Substitutions in a minibinder against an Antarcticirhabdus aurantiaca NUDIX protein

A tyrosine stood out on a β-sheet of the target, offering both a ring and a hydroxyl beside a stretch of aliphatic side chains. The target was a NUDIX domain-containing protein from Antarcticirhabdus aurantiaca, possibly one domain of it, and the binder was a 91-residue minibinder. All structures and outcomes here were computed, with predicted complexes judged at their interface, and none was measured.

Target sequence: MTPRLIGVGCGLILRRGRDVLLVRRRKPAEAGHWSLVGGKIDFMEDAQSAVSRECREEVGVEPHGLRLLSVSEQRLAAEDQHWISLIYLAESFSGEPALLEPEKHAELGWFDPASAPAPLALGAAHGLDMLRAFPGA

Starting binder sequence: MSKADELLEQIEKALISILKDGEYDAESFNELKSLLEQFVEAYNELSSEYEASVEFESDDDVVDITVSFTRKEDNTNVAWKITLYKKEDLQ

Structure prediction before any mutation:
Amino acid sequence: MTPRLIGVGCGLILRRGRDVLLVRRRKPAEAGHWSLVGGKIDFMEDAQSAVSRECREEVGVEPHGLRLLSVSEQRLAAEDQHWISLIYLAESFSGEPALLEPEKHAELGWFDPASAPAPLALGAAHGLDMLRAFPGA
Amino acid sequence: MSKADELLEQIEKALISILKDGEYDAESFNELKSLLEQFVEAYNELSSEYEASVEFESDDDVVDITVSFTRKEDNTNVAWKITLYKKEDLQ
């Protein structure tokens, strides 16, 4: 079955030292998987604005200095979903992360990418691998 | 900001423009292609640990873009993978 529309989404890597922030998904697709903060880019919404909005909504912090780290394509045939997601790295952020959407996320945590929790959502796994290629970013 | 970082900003804009339109044409593809090629070159001037490359594979309706980052020490690889759909020329 060919997807009728490709979704455009975003993901965000927040760093504290060597650790990155991950959130655990409650709902499909990828329920139970550790994921990046992120979501759909809304109609007529600038991509970096979408990243900042999702970050504020999901974990209550404001990211600064957003840089495109990677582009991830996700084909989830079982859910009939096809996404292209822009993954950003923030240079810094303001505030203290908190779990603000508990209906969507079961928990949050800071993890060293070298010992990331399992299972990882596809976008998170990809983003963490890309982060190794851009260590000074 | 590095030259690679500046090119990433331009790539972001070019890619989003295509994705919002849903399809690419020759002008938008040529712009993105040029930016990706320049980015790979700038990245390779910057990174001592990884080597980047970009490949474009097209058929009648789509182009598949792979931007690969290969660690020189052990050849492990990570890549951006993007499929874009070609805009039809029909009236």

That tyrosine, target Tyr88, lay against the binder's first helix, while the binder's third strand ran beside target Ser70 to Arg75. Substitutions always refer to the binder. Each trial was made from and compared with the reference, the best design up to that point.

Trial 1. p.Lys20Arg changed a first-helix lysine hydrogen-bonded to the backbone of target Glu45, and p.Arg71Ile removed a second-strand charge near target Arg132. The predicted binding call for the pair was a loss. Arg20 kept the hydrogen bond, and Ile71 made no lasting contact. Relieving a like-charge pairing might have helped, so the contacts left the loss unexplained.

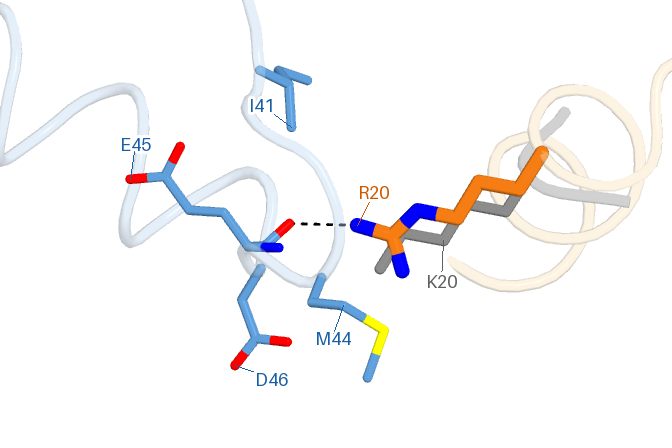
The p.Lys20Arg site near target Glu45 and Asp46, with the old side chain gray, the new one orange and target residues blue. Each close-up shows one of several predicted models, with close polar atoms joined by dashes; some don't hold up in repeat predictions, and the text doesn't count them.

Trial 2. p.Tyr43Val replaced a second-helix tyrosine bonded to the backbone of target Ala133, and p.Val78Met lengthened a third-strand residue resting on target Asp129 and Met130. The modelled binding verdict: worsened. Met78 kept both partners, but Val43 lost touch, and binder Asp5 lost its salt bridge to target Arg67. The missing tyrosine was a plausible cause, though not isolated.

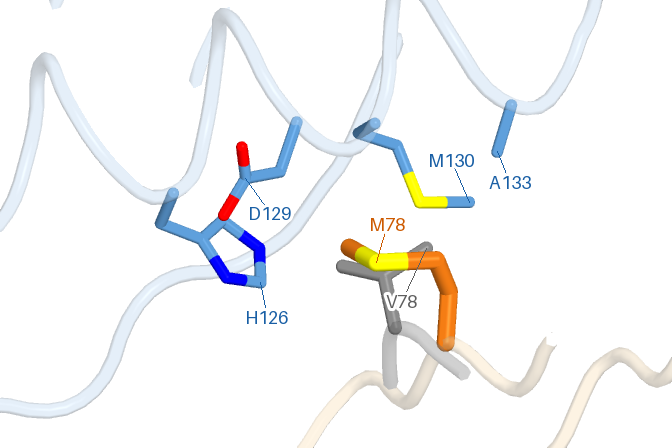
p.Val78Met beside target His126, Asp129, Met130 and Ala133.

Trial 3. p.Ala4Tyr enlarged a residue near the start of the first helix that had no steady target contact. As far as predicted binding went, it was beneficial. Tyr4 lay against target Phe134 and Pro135, probably covering nonpolar loop surface beyond alanine's reach. This design became the reference.

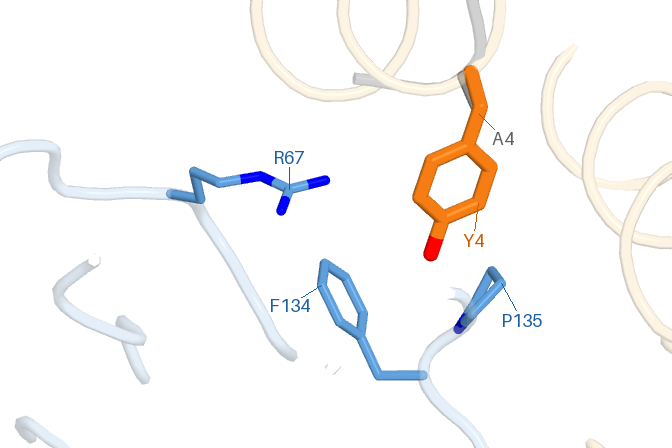
p.Ala4Tyr with target Arg67, Phe134 and Pro135.

Trial 4. p.Ile16Leu and p.Leu19Tyr altered first-helix residues touching target Ala47 and Leu86, and target Val8 and Ile84, respectively. With them came p.Lys81Arg, at a third-strand position grazing target Val71 to Glu73. I read the set as a predicted loss for binding. Leu16 kept its partners and Arg81 stayed marginal, but Tyr19 traded target Val8 for Ile6, and binder Lys20 lost its hydrogen bond. The ring may have fitted the aliphatic patch poorly.

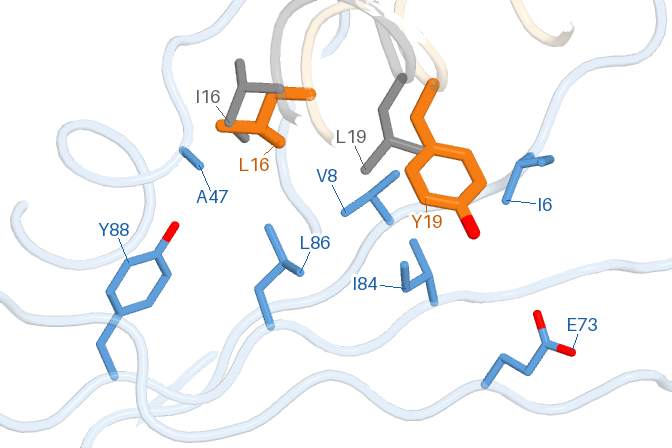
p.Ile16Leu and p.Leu19Tyr facing target Ile6, Val8, Ala47, Ile84 and Leu86.

Trial 5. p.Leu19Val shortened the leucine spanning target Val8 and Ile84. The variant's computed affinity seemed lower than the reference's. Val19 reached only target Val8, and binder Leu46 came away from target Pro135. Leucine's length and shape apparently suited this patch better.

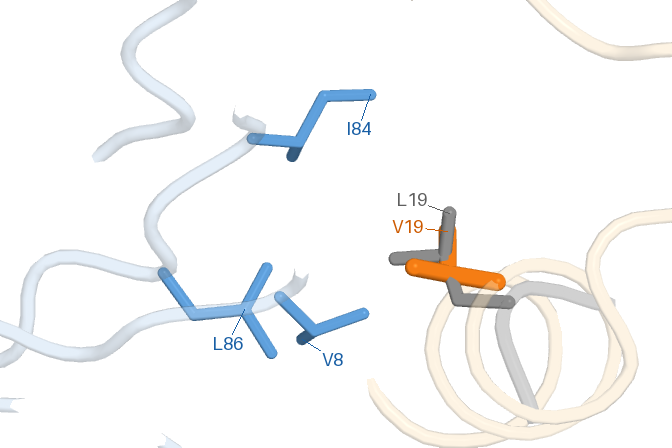
p.Leu19Val opposite target Val8, Ile84 and Leu86.

Trial 6. p.Glu12Ile removed a first-helix carboxylate hydrogen-bonded to target Gln48 and Tyr88, and p.Ile82Val trimmed a third-strand contact with target Val71. The predicted call was a large loss. The binder could not be placed reliably, so no new contacts could be read. Isoleucine's inability to accept those hydrogen bonds was a likely factor, although p.Ile82Val may have contributed.

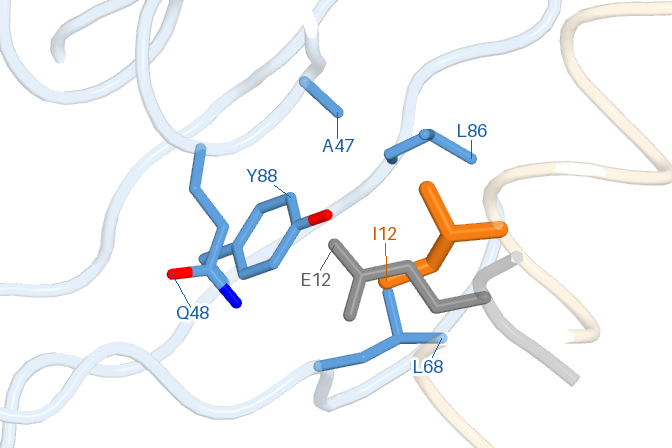
p.Glu12Ile and target Gln48, Leu68, Leu86 and Tyr88.

Trial 7. p.Ile16Asn replaced the contact with target Ala47 and Leu86, p.Lys20Val removed the lysine bonded to target Glu45, and p.Asp64Arg reversed a second-strand charge skirting target Arg75. The computed verdict on binding: improved. Asn16 hydrogen-bonded to the backbone of target Ala47, Val20 met target Ile41, and binder Lys81 formed a backbone-to-backbone bond with target Val71. These gains perhaps outweighed some lost contacts and the placement of Arg64 near the like-charged target Arg75. All three substitutions entered the reference, with the credit undivided.

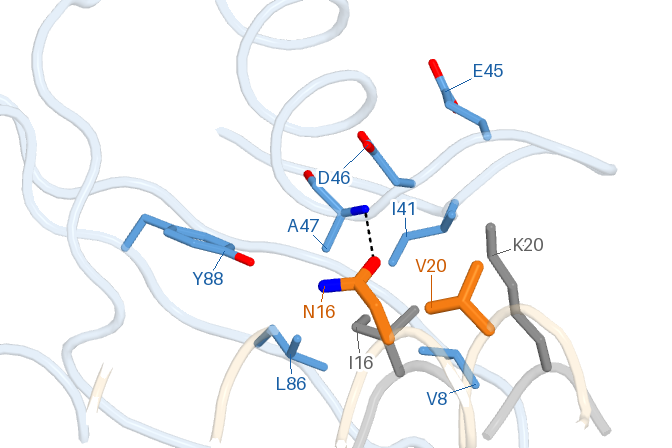
p.Lys20Val and p.Ile16Asn near target Ile41, Glu45, Ala47 and Leu86.

Trial 8. p.Asn16Thr changed the residue bonded to target Ala47, and p.Tyr43Glu replaced the tyrosine engaging target Ala133 and Pro135. For modelled binding, the pair was strongly detrimental. Thr16 only brushed the target, Glu43 held no contact, and binder Tyr4 and Leu8 lost packing. Giving up two separate bonds to the target backbone probably explained the size of the drop.

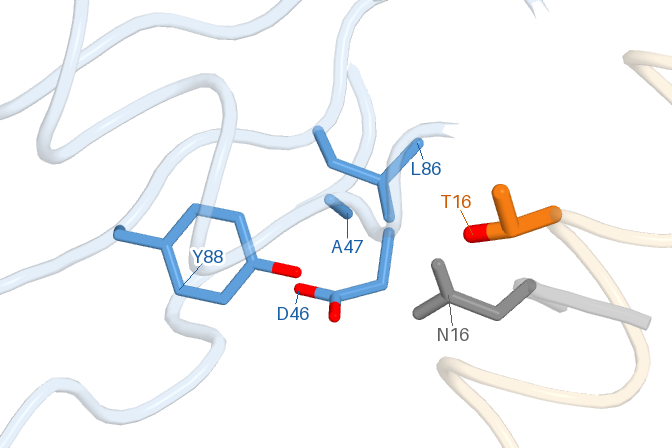
p.Asn16Thr beside target Asp46, Ala47, Leu86 and Tyr88.

Trial 9. p.Tyr4Arg exchanged the ring lying on target Pro135 for a long, charged side chain. I saw it as a non-event for predicted binding. Arg4 leaned on target Phe134, suggesting that reach mattered more here than aromaticity. The reference kept Tyr4.

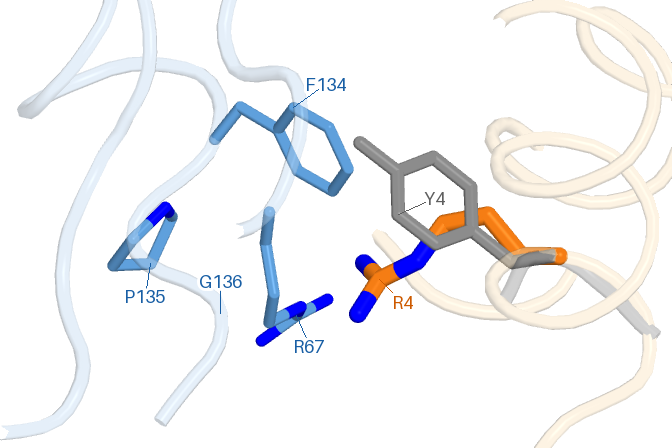
p.Tyr4Arg near target Arg67, Phe134 and Pro135.

Trial 10. p.Tyr50Phe removed a hydroxyl from the first-strand ring against target Arg132 and Ala133. In the third strand, p.Ile82Leu reshaped the contact with target Val71, and p.Tyr85Leu replaced a residue grazing target Arg4. Predicted affinity appeared about the same as the reference's. Phe50 kept its partners, Leu82 added target Ile84, and Leu85 made no steady contact. The main nonpolar contacts survived, which may explain the tie, and nothing was carried forward.

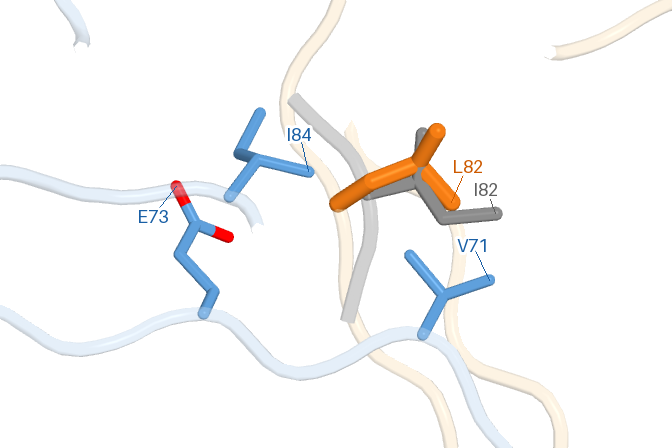
p.Ile82Leu with target Val71, Glu73 and Ile84.

Trial 11. p.Asp21Tyr replaced an acid at the end of the first helix that lacked a steady partner, and p.Tyr85Gln changed the ring grazing target Arg4. The modelled binding call was a gain. Tyr21 settled against target Met44 and Asp46, and Gln85 against target Ile6. Either the added packing or the removal of a negative charge near an acidic target loop could have helped. Both substitutions joined the reference.

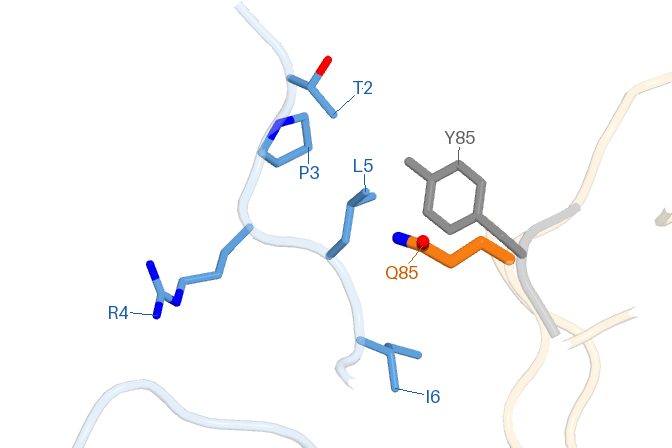
p.Tyr85Gln alongside target Arg4, Leu5 and Ile6.

Trial 12. p.Val20Leu, p.Phe69Val and p.Gln85Met changed residues touching target Ile41, Met130 and Ile6, respectively. The predicted verdict: binding worsened. Leu20 spread onto target Val8, Asp46 and Ala47, but binder Tyr21 lost target Met44. Met85 kept its partner, while Val69, in the second strand, scarcely reached target Met130. Crowding at position 20 or the missing ring at 69 could have been responsible.

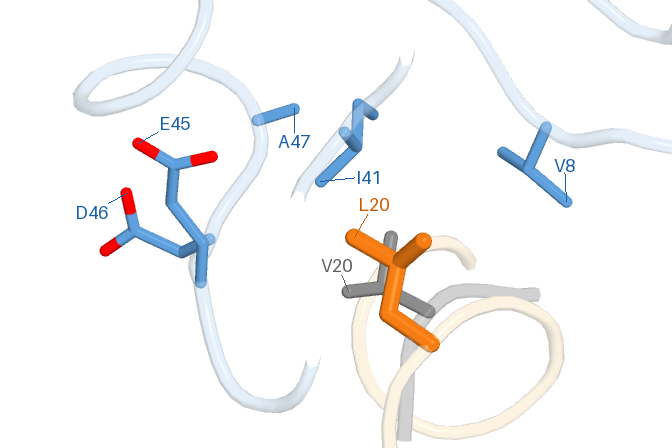
p.Val20Leu among target Val8, Ile41, Asp46 and Ala47.

Trial 13. p.Glu12Trp, p.Asn16Arg and p.Leu19Gln rebuilt the helix face that bonded to target Gln48, Tyr88 and Ala47 and touched target Val8. In terms of computed binding, the set was detrimental. The binder shifted: Trp12 lay among target Val8, Val71, Ile84 and Leu86, Gln19 bonded to target Glu73, and Arg16 found no steady partner. The new contacts apparently did not repay the lost hydrogen bonds.

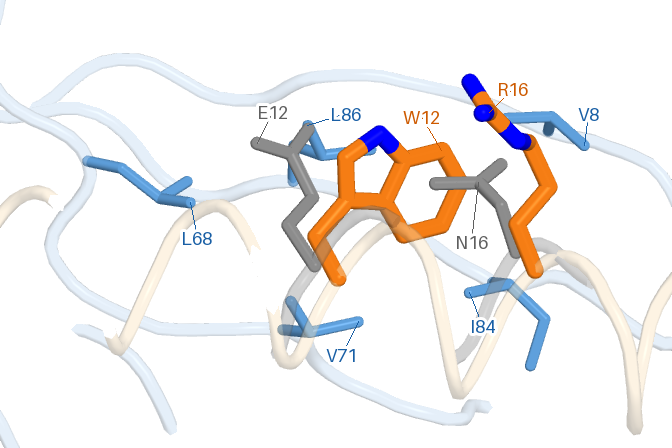
p.Glu12Trp and p.Asn16Arg near target Val8, Val71, Ile84 and Leu86, with the old binder laid onto the new pose.

Trial 14. p.Tyr21His shrank the ring on target Met44 and Asp46, and p.Arg64Gln removed the charge near target Arg75. I took the pair to be neutral for predicted binding. Both new residues made only glancing contact, while binder Thr83 regained a hydrogen bond to target Arg75. Small effects may have cancelled, or neither side chain mattered much. The reference stood.

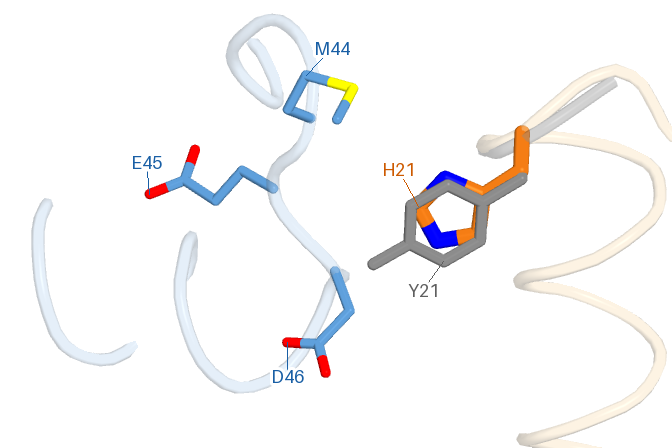
p.Tyr21His beside target Met44, Glu45 and Asp46.

Trial 15. p.Tyr43Ile, on its own, replaced the tyrosine bonded to target Ala133 and resting on target Pro135. Modelled affinity seemed lower than the reference's. Ile43 made no steady contact, and binder Tyr4 and Tyr50 lost target Pro135 and Arg132, respectively. As with valine and glutamate earlier, the replacement probably lacked the combination of reach, ring and hydroxyl that this spot favored.

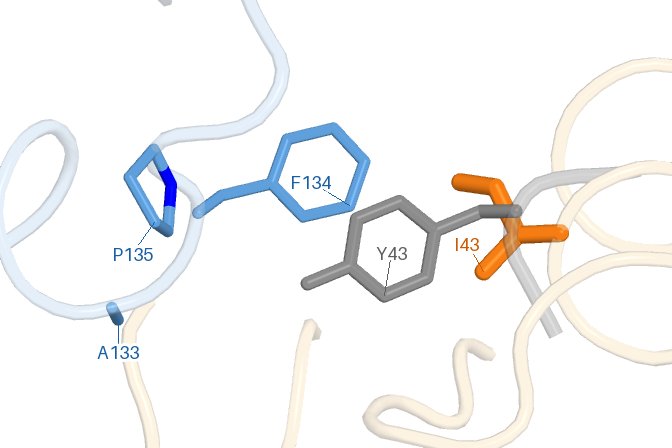
p.Tyr43Ile opposite target Ala133, Phe134 and Pro135.

Trial 16. p.Asn16Trp put a bulky ring in place of the amide bonded to target Ala47. The computed binding call was a large loss. Trp16 touched target Ile41, Glu45, Asp46 and Ala47, but the hydrogen bond disappeared. Binder Val20 and Tyr21 lost packing, and binder Lys81 lost its backbone bond to target Val71. The indole probably wedged its neighbors away from their partners.

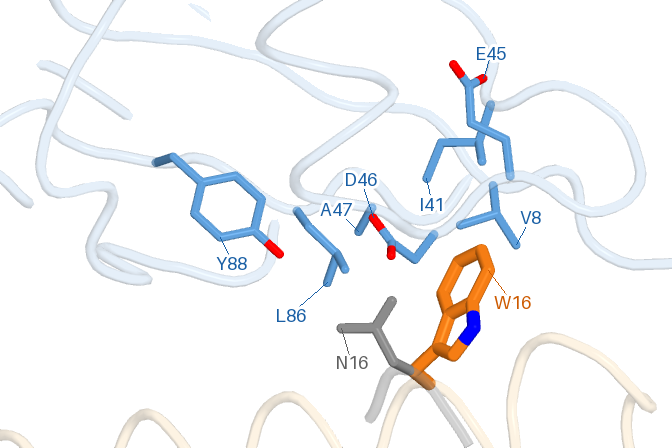
p.Asn16Trp among target Ile41, Glu45, Asp46 and Ala47.

Trial 17. p.Glu12Asp shortened the acid bonded to target Gln48 and Tyr88. p.Thr83Ile replaced a third-strand residue that touched target Ile6 and His82 and bonded to target Glu73. The predicted binding verdict: improved. Asp12 kept both hydrogen bonds and touched target Leu68, while Ile83 lay against target Ile6, Glu73 and Ile84. Binder Arg64 gained a salt bridge to target Glu73, and binder Trp80 added target Leu68 and Leu69. The surfaces may have fitted more closely, though neither substitution was tested alone. Both entered the reference.

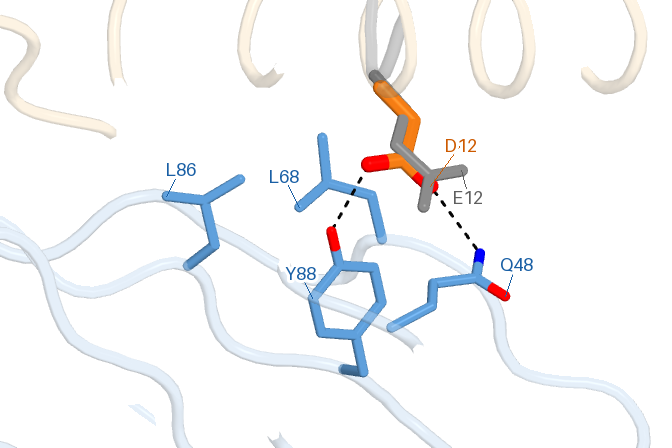
p.Glu12Asp with target Gln48, Leu68, Leu86 and Tyr88.

Trial 18. p.Val20Lys restored lysine at the contact with target Ile41, and p.Lys81Phe changed the residue that touched target Glu73 and paired with the backbone of target Val71. As far as modelled binding went, this was detrimental. Lys20 left target Ile41 for Met44 and a salt bridge with Asp46, which binder Tyr21 no longer touched. Phe81 kept the old contacts, but binder Gln85 lost target Ile6. The salt bridge perhaps failed to offset the lost packing, or a positive charge at 81 was missed.

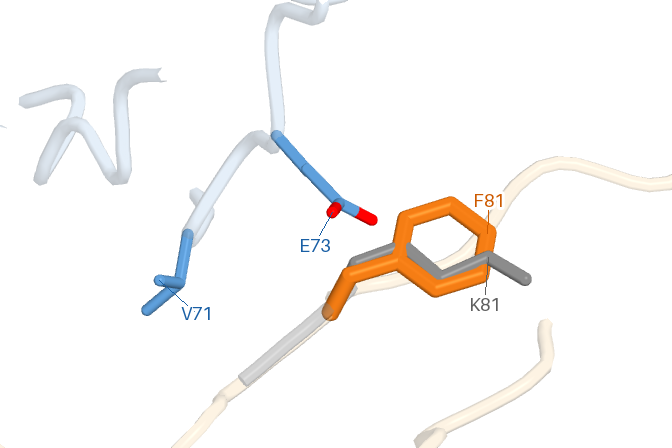
p.Lys81Phe beside target Val71 and Glu73.

Trial 19. p.Gln85Thr shortened the residue resting on target Ile6. I read it as a non-event for computed binding. Thr85 made only faint contact with target Ile6, suggesting that this packing contributed little. The reference kept Gln85.

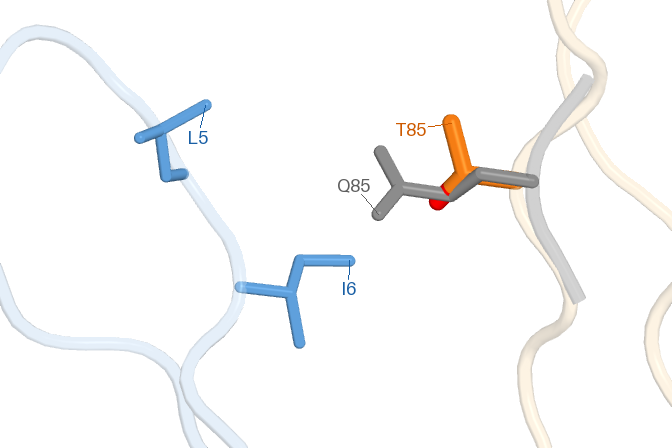
p.Gln85Thr near target Leu5 and Ile6.

The best design overall came from trial 17. It carried p.Ala4Tyr, p.Glu12Asp, p.Ile16Asn, p.Lys20Val, p.Asp21Tyr, p.Asp64Arg, p.Thr83Ile and p.Tyr85Gln. Its predicted binding was far better than that of the starting design, and its interface was modelled with confidence.

Final binder sequence: MSKYDELLEQIDKALNSILVYGEYDAESFNELKSLLEQFVEAYNELSSEYEASVEFESDDDVVRITVSFTRKEDNTNVAWKIILQKKEDLQ

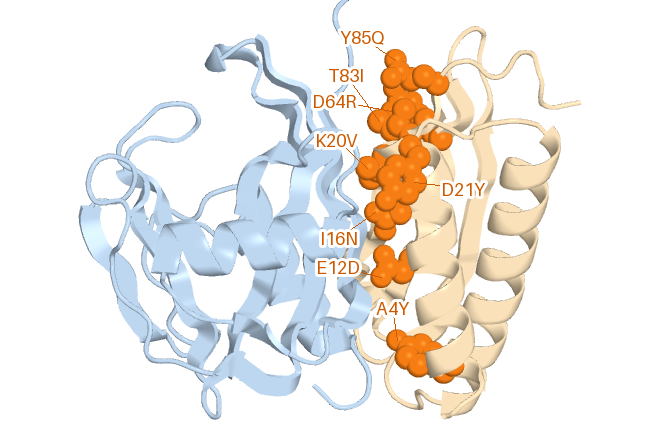
The whole final complex, with the target pale blue, the binder pale orange and side chains that differ from the start as orange spheres.

The predictions favored a first helix with a carboxylate at position 12 for target Gln48 and Tyr88, and a compact amide at 16 for the backbone of target Ala47. Beside these, they favored leucine at 19 and valine at 20 for target Val8 and Ile41. Around target Ala133 to Pro135, they preferred tyrosine at binder position 43 and a long side chain at 4.

The binder's sheet supplied nonpolar cover in the best model, with Phe69 on target Met130, Trp80 across target Leu68 to Val71, Ile82 on target Val71, and Ile83 on target Ile6 and Ile84. Binder Lys81 paired with the target backbone, and binder Asp5 and Arg64 formed salt bridges with target Arg67 and Glu73. Several of these preferences rested on grouped substitutions, and binder Asp5 and Trp80 were never varied. Binder positions 21 and 85 looked more tolerant.

The clearest things to avoid, by prediction, were a bulky ring at 16, shortening Leu19 and replacing Tyr43 with an aliphatic residue. Designs that gave up the acid at 12 also fared worse, though always alongside other changes. Extra contacts from a larger side chain did not help in the models when its neighbors lost theirs.